Biochemist: A phenylalanine ends the chain of our target, an archaeal ribonuclease HI family protein, and lies in the site an 80-residue minibinder is modelled against.

The target reads: MNTDDIYVYTDGASRGNPGDSASAYCIVRNDTILYEEASYIGVSTNNVAEYTAVILGLEKAKDFTRGPVVVVSDSQLVIFQLRGTWKVKTPHLRPLHEKVRSQATHFSSVTFTHVRRTDPLITHVDALANKKLDDEAEF

The starting binder reads: SLDEIYVFYLLRQIRDQQRVLARVKRQFRRALRRRGITDPGEVARLRAFYKAKLARKRDRLKASNQRQKAAAIRAYLRAQ

Predicted structure:
């Protein structure tokens, strides 16, 4: 049974802080994108959009595995808060952080990995998020 | 829990935003067809009208969503 690593690449985009915001993710196994989605989340902040992308990605990952999952983001704040290295001092981020921790219990393990913005799959999901925002603007 | 309440209303906001956009886009396309509008200036005016309608609907939904979230949080805190 191949329940080995599912990778969830995530990105949040915001056109202002606060501003129109979108969250995107893709689910990857064996270098193959199994699923991808971008969602308009309303007027929000980049950190909320980043956390929301993780939440949406992990919820979808339940369709693919109960085994190990690797969450990948270029957001140091989100990754280090989820690793427990940084405290979540902002009250409105706390519920989102707690939701991710709760979702993680569905899988045998969840690893939170920071990568540079130049990562090819991060660039891809960034484009998905920005396309969603462009589509929302172009009625 | 509080996190479940916050996330429930976040996901509902996302779904409602998508549904309203789809509905208003369909209404705009239907209006263009029914009226036989092809002039670019008239198309732009009609688009602006439906964009304003979308913005108002989204504002009302956001306000309603925030009120319901606030009420749910208050009820949860009272029960603790």
């Amino acid at each position: 049974m191949n329940t080995d690593d599912i990778y969830v690449y995530t990105d949040g985009a915001s056109r202002g802080n606060p501003g129109d915001s979108a969250s995107a993710y893709c689910i990857v196994r064996n270098d193959t994108i199994l699923y991808e989605e971008a969602s308009y989340i309303g007027v929000s902040t980049n950190n909320v959009a980043e956390y929301t992308a993780v939440i949406l990605g992990l919820e979808k990952a339940k369709d693919f595995t109960r085994g190990p999952v690797v969450v990948v983001s270029d957001s140091q704040l989100v990754i280090f808060q989820l690793r427990g290295t940084w405290k979540v001092k902002t009250p409105h981020l706390r519920p989102l952080h707690e939701k991710v921790r709760s979702q993680a219990t569905h899988f045998s393990s969840v690893t939170f990995t920071h990568v540079r913005r130049t990562d090819p799959l991060i660039t891809h999901v960034d484009a998905l998020a920005n396309k969603k925002l462009d589509d929302e603007a172009e009625f | 829990s509080l996190d479940e309440i916050y996330v429930f209303y976040l996901l509902r906001q996302i779904r409602d935003q998508q549904r309203v956009l789809a509905r208003v886009k369909r209404q705009f396309r239907r209006a263009l067809r029914r009226r036989g509008i092809t002039d670019p200036g008239e198309v732009a005016r009609l688009r602006a009208f439906y964009k304003a309608k979308l913005a108002r609907k989204r504002d009302r939904l956001k306000a309603s969503n925030q009120r319901q979230k606030a009420a749910a949080i208050r009820a949860y805190l009272r029960a603790q």

Structural biologist: That is target F139. The binder's first helix runs from target P95, past the strand bearing Y40, to F139, where the second helix joins it. All structures and effects here are computed rather than measured.

Biochemist: Would D to N at position 3, early in the first helix, hurt binding?

Structural biologist: No, it should help, actually. Both residues touch target P95 and E98, but asparagine adds a hydrogen bond to E98 and probably relieves repulsion between two acids. This becomes the working design.

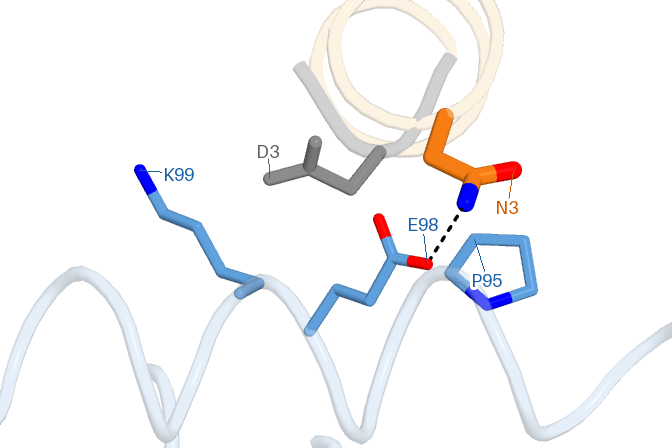
D to N at position 3 near target P95 and E98, with the old side chain gray, the new orange and target residues blue. Each close-up shows one of several predicted models, with close polar atoms joined by dashes; some don't hold up in repeat predictions, and the text doesn't count them.

Biochemist: What consequence do Q to T at position 18, midway along that helix, and R to E at 47, in the second, have?

Structural biologist: Predicted binding becomes far weaker. Binder Q18 hydrogen-bonds to the target's Y40 backbone and R47 touches target F139. The variant cannot be placed reliably, so neither replacement can be singled out.

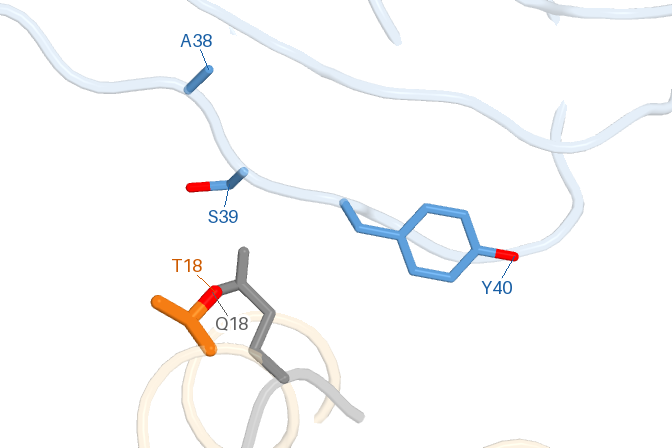
Q to T at position 18 near target S39 and Y40.

Biochemist: Is binding impaired by V to S at position 7 with Q to N at 18?

Structural biologist: No, it's predicted to be preserved. Serine gives up valine's contacts with target P95 and L96 but keeps K99. Asparagine, a shorter amide, retains the bond to the target's Y40 backbone. Neither is carried forward from this round.

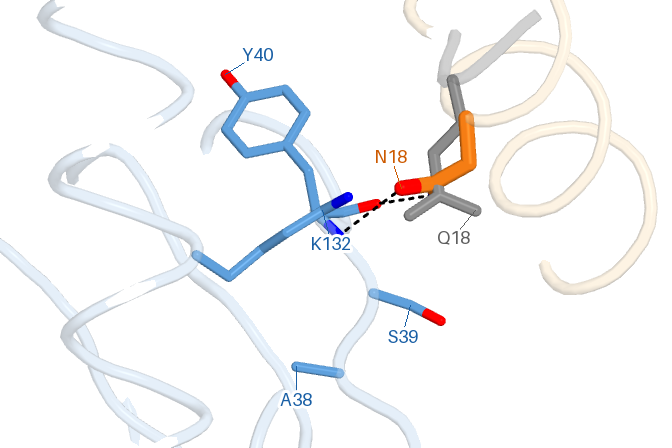
Q to N at position 18 near target S39 and Y40.

Biochemist: Would S to D at position 1 and I to M at 14 hurt?

Structural biologist: Yes, they're predicted to. Position 1 has no lasting contact either way. Methionine keeps target I41 and adds L56, yet binder N3 loses its bond to target E98. Which replacement costs more is unclear.

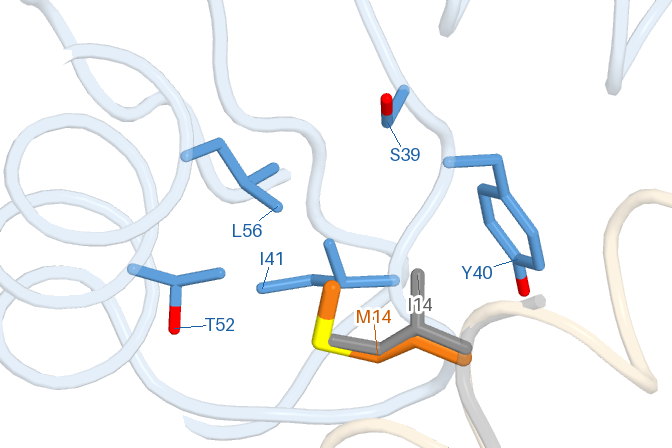
I to M at position 14 near target I41 and L56.

Biochemist: What follows from L to Y at position 21 and L to M at 54, one in each helix?

Structural biologist: Modelled binding becomes far stronger, and both join the working design. Old and new residues all touch target F139, but tyrosine also reaches D135 and E136, hydrogen-bonding to the D135 backbone. Binder K25 gains a bond to the F139 backbone too. A ring with a polar tip plausibly suits this spot, though methionine may contribute.

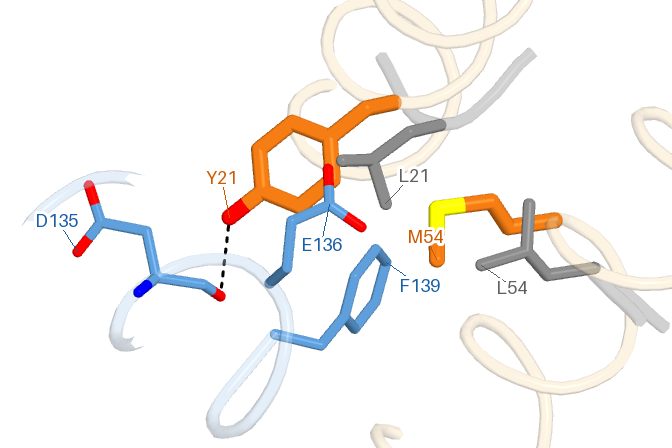
L to Y at position 21 and L to M at 54 near target D135, E136 and F139.

Biochemist: Is binding impaired by V to L at position 7 and F to Y at 28?

Structural biologist: Yes, severely, in the prediction. Valine rests on target P95 and K99, and phenylalanine on F139. Larger residues might crowd either end, but no dependable arrangement emerges to show that.

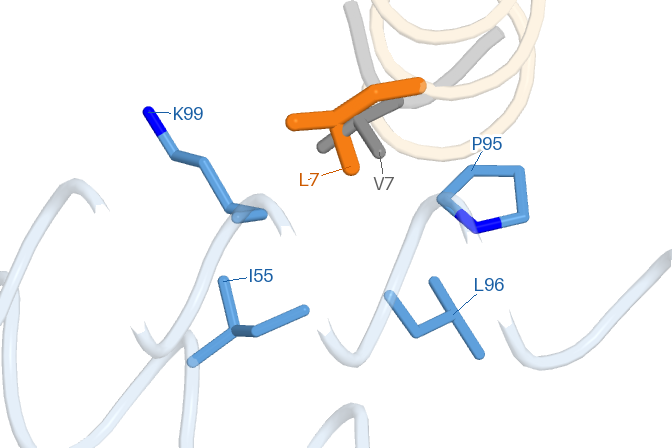
V to L at position 7 near target P95 and K99.

Biochemist: Would N to E at position 3 with V to S at 7 hurt?

Structural biologist: Yes, it's expected to hurt badly. Both positions leave target P95, and the bond to E98 goes, although serine bonds to K99. Since serine was tolerated earlier, I suspect the negative charge beside E98.

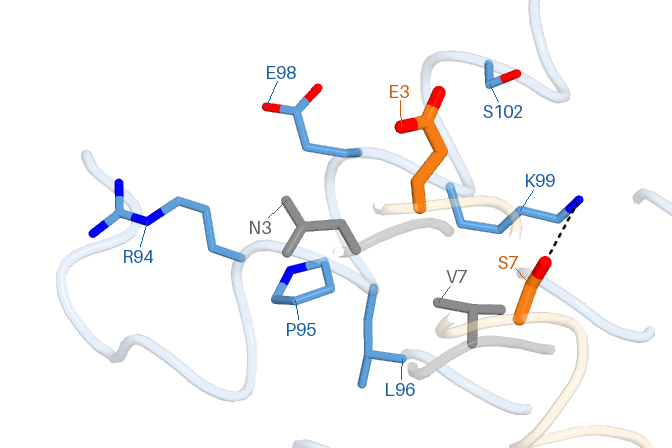
N to E at position 3 and V to S at 7 near target P95, E98 and K99.

Biochemist: What do K to M at position 25 and R to P at 47 do?

Structural biologist: Computed binding becomes much weaker, with no trustworthy placement. Both original residues hydrogen-bond to the backbone of target F139, where the chain ends. The replacements remove their positive charges, and proline may also disrupt the second helix.

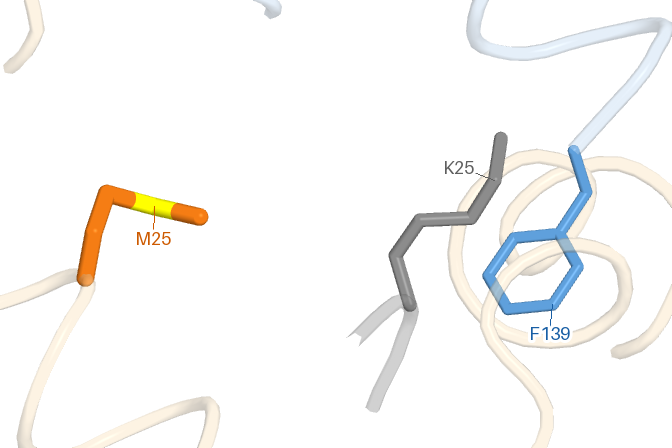
K to M at position 25 near target F139, with the variant laid onto the earlier design's pose.

Biochemist: Is binding impaired by L to F at position 10 and K to R at 51?

Structural biologist: No, it should hold steady. Leucine only grazes target T52 and L96, while phenylalanine sits against both and V48. Arginine keeps lysine's bond to the target's A137 backbone and adds one to E136. Binder K25 loses its F139 bond, perhaps offsetting those gains. The working design stands.

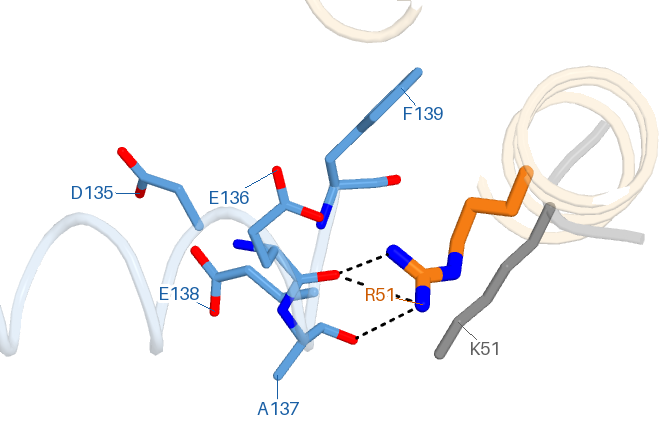
K to R at position 51 near target E136, A137 and F139.

Biochemist: Would I to L at position 14 and V to Y at 24 hurt?

Structural biologist: Yes, a large loss is predicted. Isoleucine meets target I41 and valine meets F139. Tyrosine may be too bulky there, but the variant's position is too uncertain to tell.

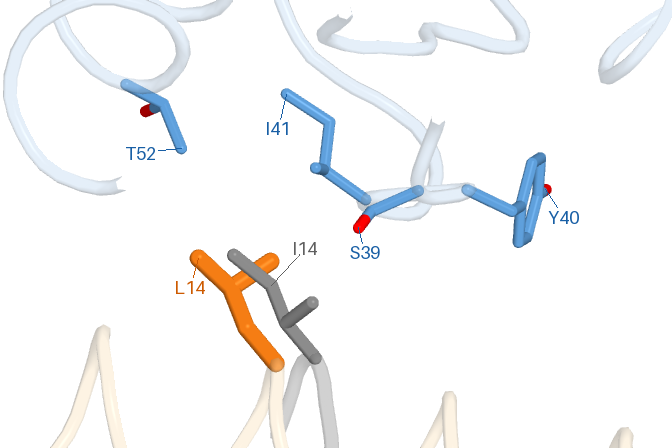
I to L at position 14 near target I41.

Biochemist: What is the consequence of L to F at position 11 with I to L at 14?

Structural biologist: Predicted binding falls sharply. Phenylalanine extends from target I55 to T52 and L56, and leucine adds S39 to I41. However, binder Q18 loses its hold on target S39 and Y40, suggesting that the new packing displaces the helix.

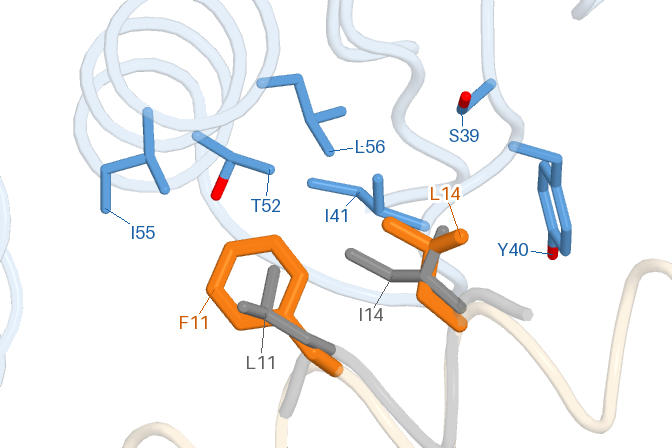
L to F at position 11 and I to L at 14 near target I41, I55 and L56.

Biochemist: Is binding impaired by L to F at position 10 with Q to N at 18?

Structural biologist: Not at all; it's predicted to be enhanced, and both enter the working design. Phenylalanine again covers target V48, T52 and L96, a largely nonpolar patch. Asparagine drops a hydrogen bond to target S39 but nestles against Y40, keeping that backbone bond. Each appeared earlier in a neutral pair, so their value seems to depend on context.

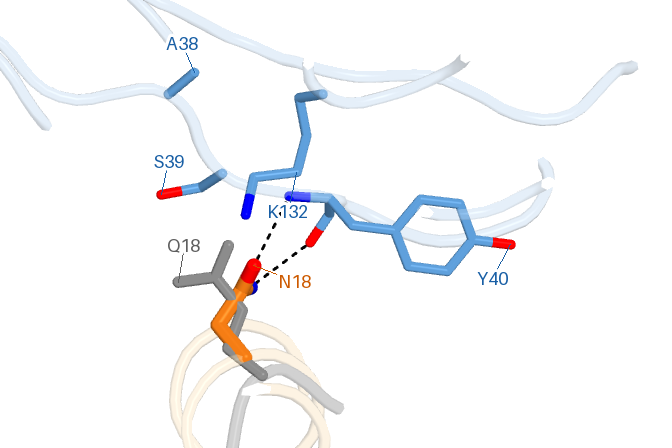
Q to N at position 18 near target S39 and Y40.

Biochemist: Would I to L at position 14 and N to M at 18 hurt?

Structural biologist: Yes, greatly, by the prediction. Leucine keeps target I41, but methionine lacks the amide that bonds to the Y40 backbone and merely brushes E37 and S39. Binder Y21 and K25 also lose their bonds to the target backbone.

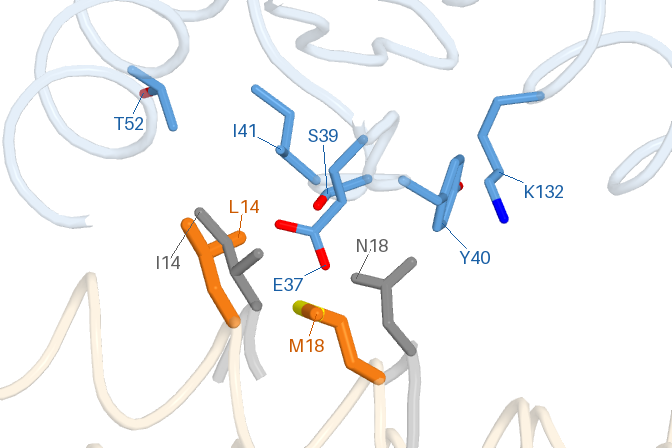
I to L at position 14 and N to M at 18 near target S39, Y40 and I41.

Biochemist: What happens with N to P at position 18 and R to Q at 58?

Structural biologist: Modelled binding becomes far weaker. Both positions lose target Y40, and arginine's salt bridge to target E136 disappears. Proline may additionally distort the first helix.

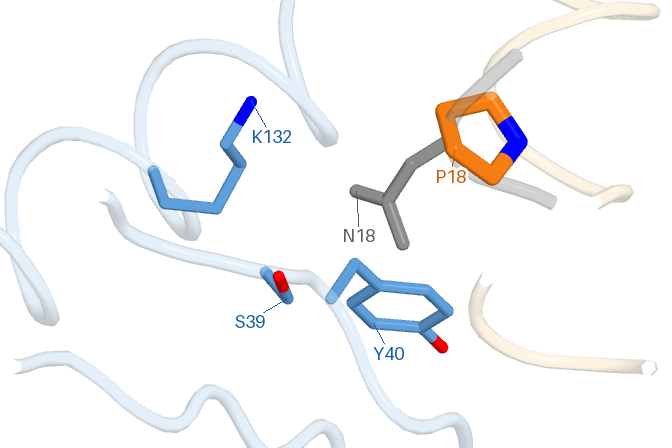
N to P at position 18 near target S39 and Y40.

Biochemist: Is binding impaired by V to S at position 7 and L to M at 11?

Structural biologist: No, little change is expected. Serine loosens contact with target P95 and K99, while flexible methionine keeps I55 and adds L56. Neither is adopted.

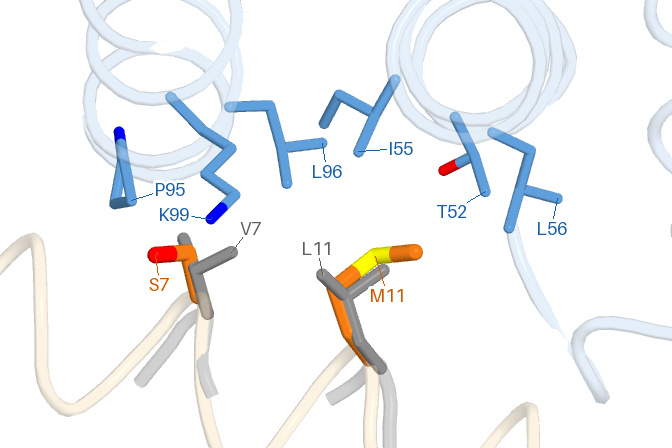
V to S at position 7 and L to M at 11 near target I55, L56, P95 and K99.

Biochemist: Would Y to T at position 21 hurt?

Structural biologist: Yes, it's predicted to. Threonine only skims target E136, losing D135 and F139, and binder K25 and R47 lose their bonds to F139. This lone replacement shows that tyrosine matters, probably through its reach, so it stays.

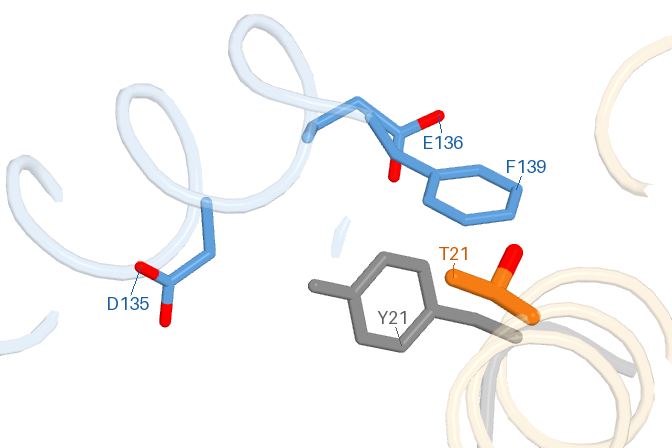
Y to T at position 21 near target D135, E136 and F139.

Biochemist: Which design comes out best?

Structural biologist: The one from round twelve, carrying N3, F10, N18, Y21 and M54. Its interface is confidently modelled, and its predicted binding is far better than at the start.

It reads: SLNEIYVFYFLRQIRDQNRVYARVKRQFRRALRRRGITDPGEVARLRAFYKAKMARKRDRLKASNQRQKAAAIRAYLRAQ

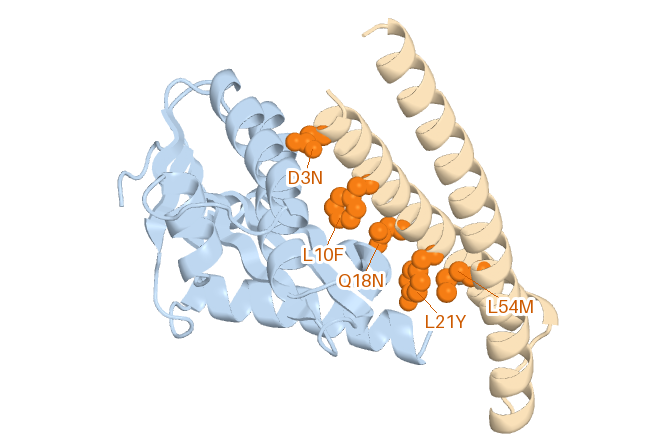
The final complex, with the target pale blue, the binder pale orange and side chains that differ from the start as orange spheres.

Biochemist: So what does this target want?

Structural biologist: The predictions favor surrounding target F139 with binder Y21, V24, F28, Y50 and M54, while basic K25, R47 and K51 bond to the nearby backbone and R58 pairs with target E136. Along the first helix, they favor an amide at 18 for the target's Y40 backbone, phenylalanine at 10 alongside N18, isoleucine at 14, leucine or methionine at 11, a small residue at 7 and a neutral amide at 3.

They disfavor acid at 3 and shrinking Y21. With less certainty, since those replacements came in pairs, they also argue against proline in the helices, removing the basic anchors, and extra bulk at 7, 11, 24 or 28.